Side-chain edits in a minibinder against a CheW-like protein

The target, a CheW-like domain-containing protein from Gammaproteobacteria incertae sedis: MSGAELVDEVRCLMVPLEGGQMMLPNTAIAEIAAYDGFIAGEGYPDWLLGTVMWRSLALPLVSMEVVLGQEAPEVDARSRIAVVNTLYQKQGMPFFAVLTQGIPRLVRASLDNLSPADSGGKQMVSAEVTLDGESAVIPNLEQLEAAIKESGIDVKFVRPP

The starting binder, 84 residues in three helices: MSEEELEFLKKLLKYLAGIEGLPIDFKAPKEEVAMALMKYLYFEIFQEVMDLVEEGKSEEEVEKEKKKLYKEADEIVMRVLDSQ

Predicted starting complex, target first:
Amino acid sequence: MSGAELVDEVRCLMVPLEGGQMMLPNTAIAEIAAYDGFIAGEGYPDWLLGTVMWRSLALPLVSMEVVLGQEAPEVDARSRIAVVNTLYQKQGMPFFAVLTQGIPRLVRASLDNLSPADSGGKQMVSAEVTLDGESAVIPNLEQLEAAIKESGIDVKFVRPP
Amino acid sequence: MSEEELEFLKKLLKYLAGIEGLPIDFKAPKEEVAMALMKYLYFEIFQEVMDLVEEGKSEEEVEKEKKKLYKEADEIVMRVLDSQ
């Protein structure tokens, strides 16, 4: 059998957004943590909301809704942050945070349940797909990390331990 | 499914599957060592927490173990930051 073209199953999180979902592999996530507001900055693109505190680090906070061309979401008691391990900009930015609108769900993605949806070529998006009939956006982490790094936010420990 | 769609989905699944760890250089400045440890430890902890969810553990049990594991990792990181 020529099974070399088949891909394995990947454990992912379906991360709720306002009016949609983002999908990330479990291996990209350091933690799903509480959201306690952010500190805004000057000169950032509109999708880079500011910084949040996480485990003594001040992390860049991203709104994927705004990346996708929507308005920044209203936050409420369901809001969380997904802390993402960087793959490309590890030095100086070991993590960043994505604002979520609820608790992500664990899913498994494979060729059996994943279909392409819209291929509109949006910046910082690798793909738009359906998984078991649910729409999701898969961010382009290389482009997203590079864009965050251009902001000049330097992730470092806040106050000496 | 078309050949183009199949190749697209294969590349996408490969992208979703890939994270490589960062080697830790213990001779680097302590803040760099601490951040590298965070990347390794929290990656492992998140996978362990998701394993508990898949095993069907109660929400209370998962939350208790999650808090324990992250606390232990935080203590290790802080010991590195406090080192001479």

In the starting model, binder helix 1 lay along a largely nonpolar target patch around L114, P116 and I138. Helix 2 ran from target F157 and F95, past N26, to R11 and R108, and helix 3 met target R55. No experimental measurements were involved, so all structures and binding effects here are computational predictions. Below, edited residues are the binder's, and the residues they touch are the target's.

The first mutant was Y15→M/F46→L/D74→Y. Y15 had hydrogen-bonded to the backbone of P139 and L141, F46 had sat against target L13, N26, I29, A30 and I32, and D74 had paired with R55. Predicted affinity fell sharply. No reliable pose emerged, so the loss could not be traced to any one edit.

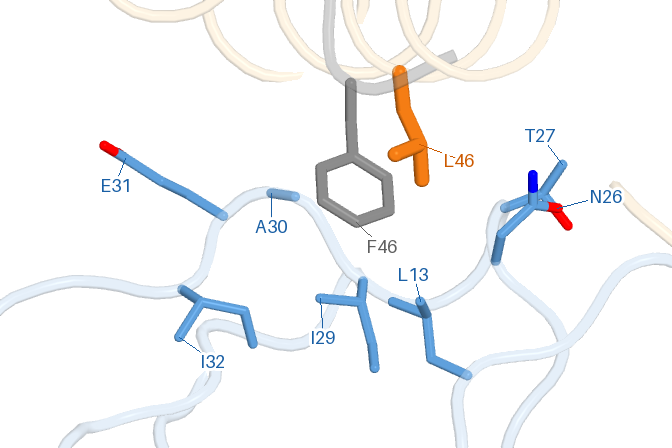
F46→L near target N26, I29, A30 and I32, with the old side chain gray, the new one orange and target residues blue. Dashes in these pictures mark polar contacts in a single prediction; the text counts only contacts that most of the models share.

In L13→Q/K39→F/Y42→W, binder L13 had touched A109 through L111 and L114, K39 had hydrogen-bonded to N85, T86 and P94, and Y42 had leaned on A30, W54 and R55. Computed binding went far down, leaving no trustworthy pose. Phenylalanine cannot supply lysine's hydrogen bonds, which may have contributed.

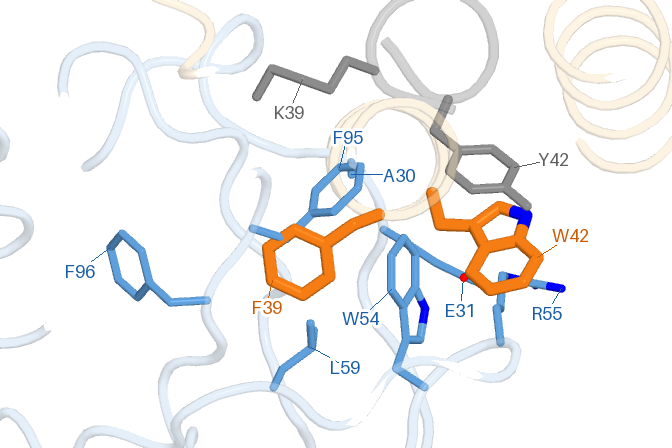
K39→F/Y42→W, laid onto the earlier design's pose, near target W54, R55 and F95.

Q47→L replaced a glutamine that hydrogen-bonded to R11 and the N26 backbone. This alone was predicted to diminish binding greatly. The binder could no longer be placed with confidence, suggesting that this spot needed a polar side chain.

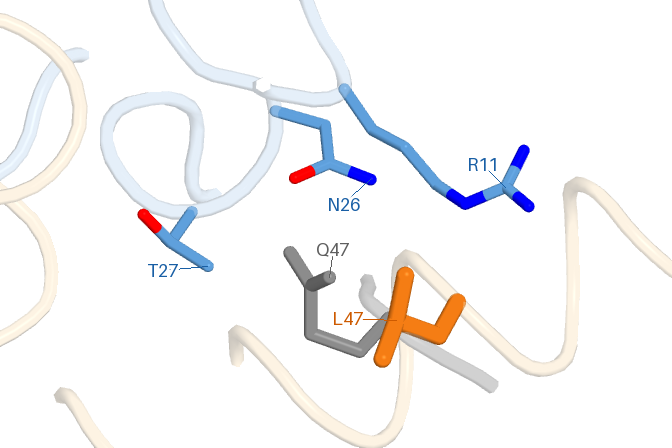
Q47→L beside target R11, N26 and T27.

Y70→L changed a helix 3 tyrosine that bonded to the A30 backbone and rested on E31 and R55. Predicted affinity stayed about level, and the starting design remained the current lead. Leucine kept only the R55 contact, so the hydrogen bond apparently added little.

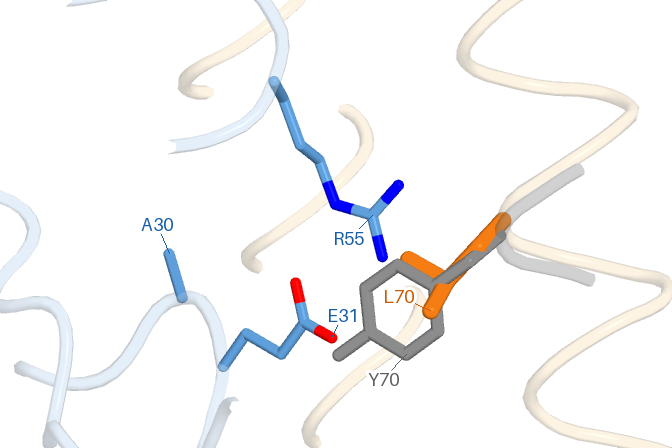
Y70→L with target A30, E31 and R55.

Next came L9→S/G18→D/A34→I. L9 had covered L114 through P116, G18 had grazed L87, and A34 had touched F157. Computed binding went down. The pose shifted, and although I34 still met F157, neither S9 nor D18 found a steady partner. Losing leucine's nonpolar surface was a plausible cause.

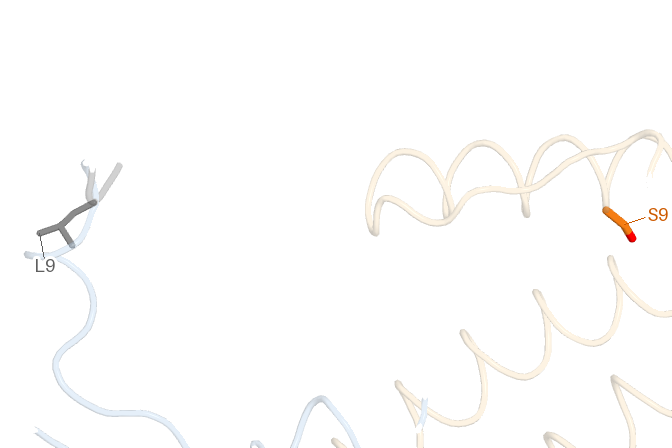
L9→S, with the old binder laid onto the new pose and no target residue close enough to draw.

F46→H swapped the helix 2 ring lying against target L13, N26, I29, A30 and I32. Predicted affinity rose, making this the current lead. Histidine stayed against I29 and hydrogen-bonded to N26, while the backbone of binder A17 gained a bond to T27. A smaller, polar ring probably suited this partly polar surface better.

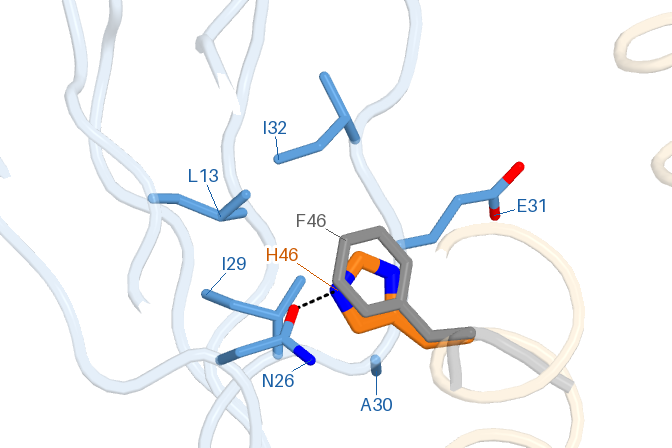
F46→H among target L13, N26, I29, A30 and I32.

In E5→Q/Y42→M/E54→M, E5 had touched P116, Y42 had contacted A30, W54 and R55, and E54 had formed salt bridges with R11 and R108. The mutant was predicted to diminish binding. Q5 kept P116, but M42 lost R55 and M54 retained only a contact with L106. Removing the charge facing two arginines likely hurt.

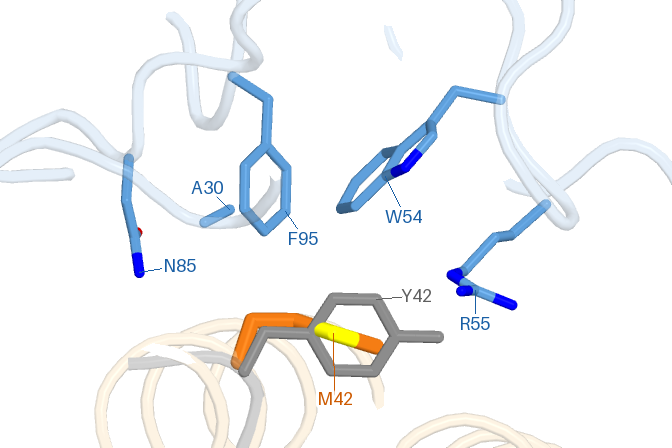
Y42→M near target A30, W54 and R55.

L13→F/A34→V/H46→K altered the leucine against V7, A109 through L111 and L114, the alanine on F157, and the histidine bonded to N26. Predicted affinity fell steeply. Without a dependable pose, crowding by phenylalanine and a misplaced lysine charge were only possible explanations.

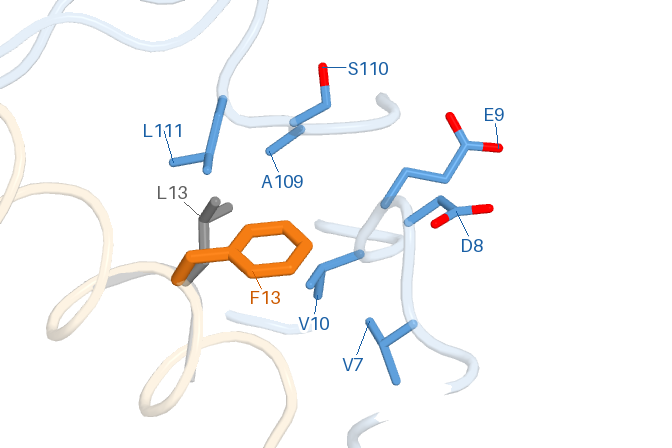
Binder L13→F near target V7, A109, S110 and L111.

With E5→Y/L13→A/K39→R, the outgoing glutamate had touched P116, the leucine had met the patch around L111, and the lysine had bonded to N85, T86 and P94. Computed binding went up, and all three edits joined H46 in the current lead. In a shifted pose, Y5 spread over P116, A127 and V129, while A13 touched P25 and bonded through its backbone to T27. R39 bonded to T86 and P94. Trading bulk between positions 13 and 5 may have reseated helix 1, though no edit was tested alone.

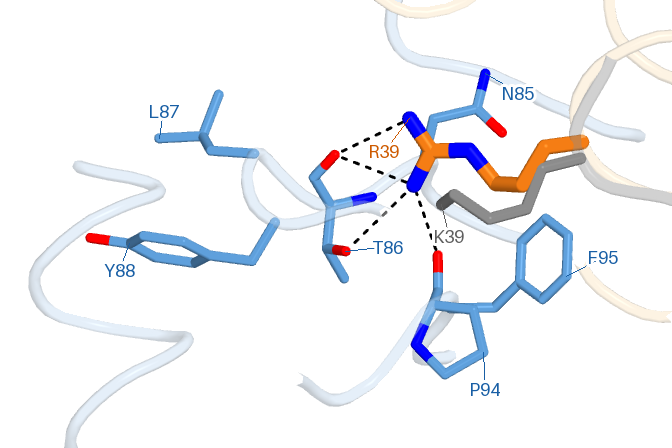
K39→R beside target N85, T86, P94 and F95.

F43→G removed a ring that rested on T27. Predicted affinity fell. Glycine only brushed I29, A30 and N85, and binder L16 and M50 lost contact with N85 and N26, respectively. Both the gap and glycine's poor helix propensity could have mattered.

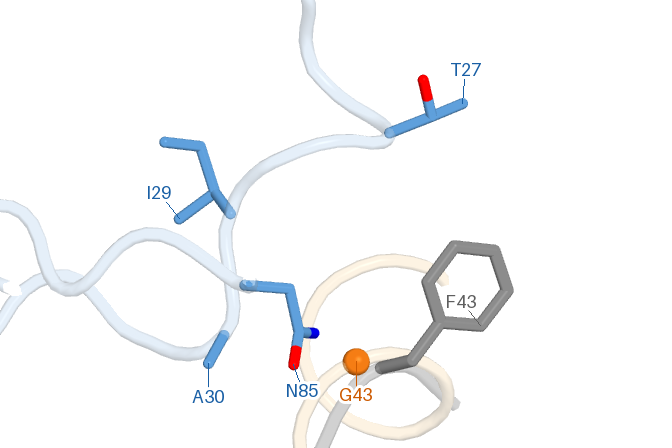
F43→G with target T27, I29, A30 and N85.

M38→L edited a methionine nestled against W54, L57, F95 and F157. Computed binding went down. Leucine reached only the two phenylalanines, and its branched shape may have fitted awkwardly among these bulky residues.

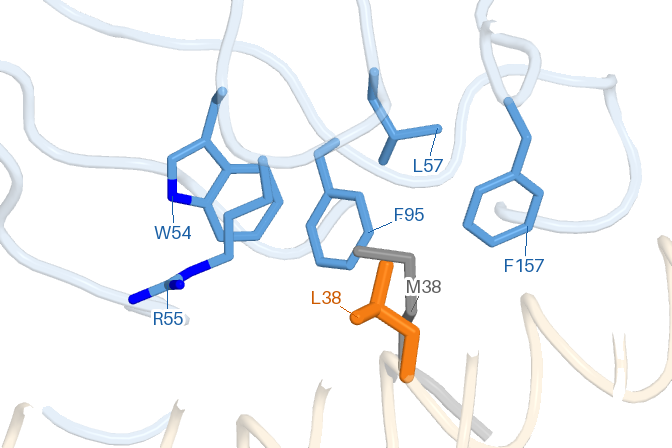
M38→L among target W54, L57, F95 and F157.

In L12→F/Y70→E/M78→L, L12 had touched P25 and L141, Y70 had engaged A30, E31 and R55, and M78 had skimmed S56. Together they were predicted to diminish binding. F12 added L87, L78 scarcely reached R159, and E70 paired with R55 but sat near target E31. Since leucine had been tolerated at 70, charge repulsion was a likelier culprit than loss of the tyrosine, though the other edits could have contributed.

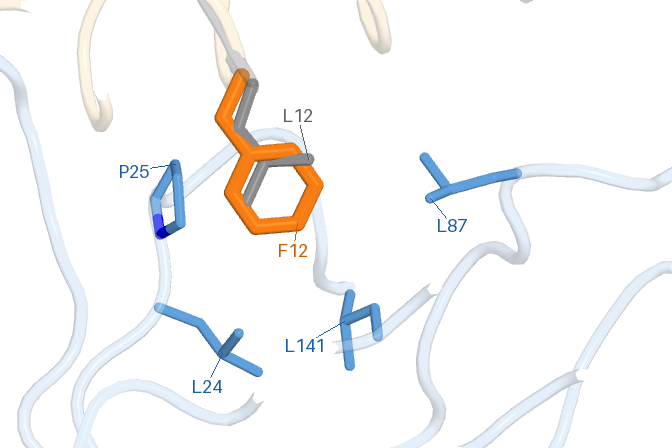
L12→F near target P25, L87 and L141.

L16→V/A34→V/Q47→S replaced a leucine spanning T27, A28, N85 and L87, the alanine on F157, and a glutamine bonded to R11 and N26. Predicted affinity fell. V34 still touched F157, but V16 kept only T27 and S47 only R11. The shortened side chains probably lacked the reach.

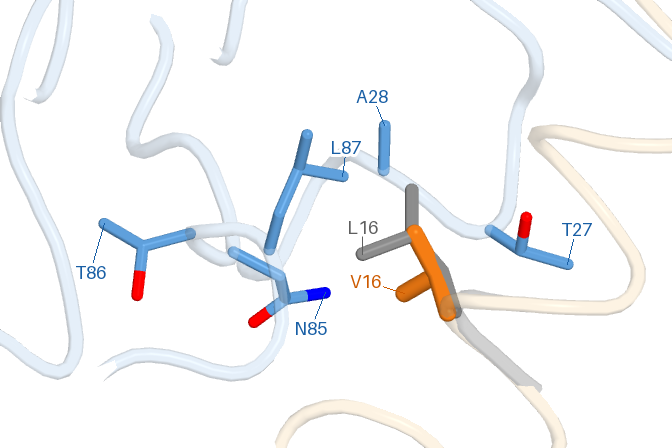
L16→V beside target T27, A28, N85 and L87.

In F26→Y/M38→A/I45→S, only M38 had steady partners, namely W54, L57, F95 and F157. The combination was predicted to boost binding and became the current lead. A38 hardly reached F95 and F157, Y26 and S45 made no lasting contact, and binder R39 gained a bond to the Y88 backbone. These contacts did not clearly explain the gain or identify the edit responsible. They did suggest that leucine's earlier trouble at 38 involved more than lost packing.

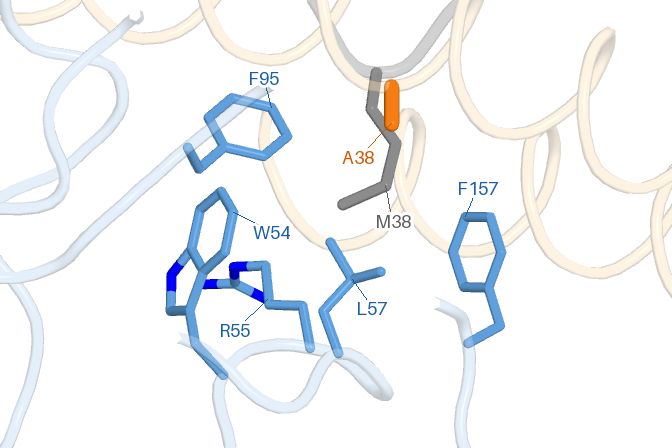
M38→A among target W54, L57, F95 and F157.

R39→Y exchanged the arginine that bonded to the backbones of T86, Y88 and P94. Computed binding went down. Tyrosine lay against N85, Q89 and F95 without those bonds, consistent with this loop preferring a flexible side chain with several hydrogen-bond donors.

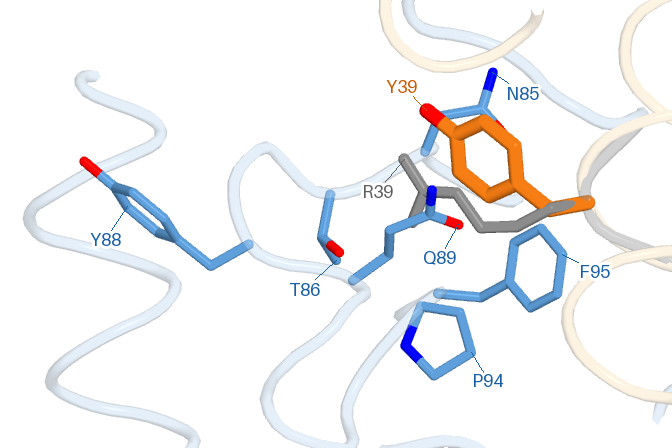
R39→Y near target T86, Y88, Q89 and P94.

F43→L put an aliphatic side chain in place of the ring on T27. Predicted affinity fell. Leucine still touched T27, but binder R39 lost its bond to Y88, and Q47 its bond to R11. Taken with the glycine result, this hinted that the ring helped position helix 2.

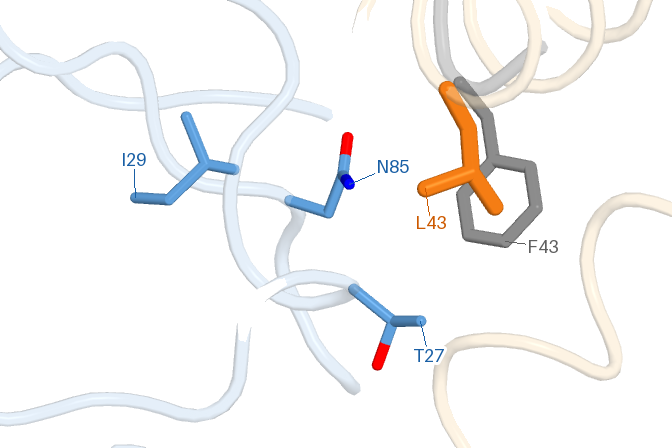
F43→L with target T27, I29 and N85.

The best design overall carried E5→Y/L13→A/F26→Y/M38→A/K39→R/I45→S/F46→H. Its predicted affinity was far above that of the start, and its interface was modelled with confidence.

Its sequence: MSEEYLEFLKKLAKYLAGIEGLPIDYKAPKEEVAMALARYLYFESHQEVMDLVEEGKSEEEVEKEKKKLYKEADEIVMRVLDSQ

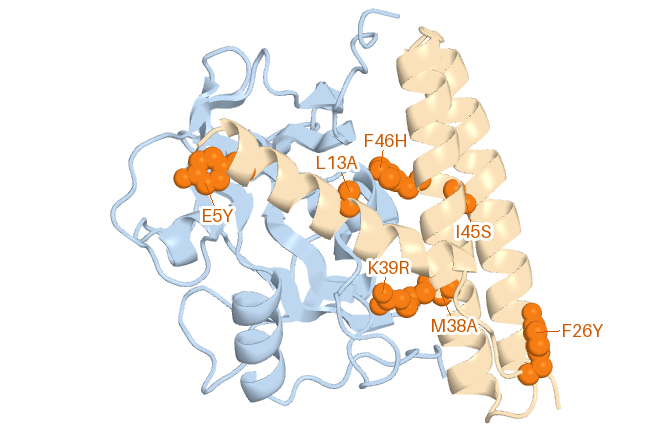
The final complex, with the target pale blue, the binder pale orange and side chains that differ from the start as orange spheres.

Against this target, the predictions favor well-placed polar groups on binder helix 2: arginine at 39 for the target backbone at T86, Y88 and P94, histidine at 46 for N26, glutamine at 47 for R11 and N26, and probably an acid at 54 for R11 and R108. They also favor phenylalanine at 43. On helix 1, where the evidence came only from combined edits, they favor tyrosine at 5, alanine at 13 and leucines at 9 and 16. Binder position 70 tolerated leucine, and 38 accepted alanine alongside other edits. The predictions argue against aromatics at 39, leucine at 38 or 47, shrinking 43, and possibly an acid at 70 next to target E31.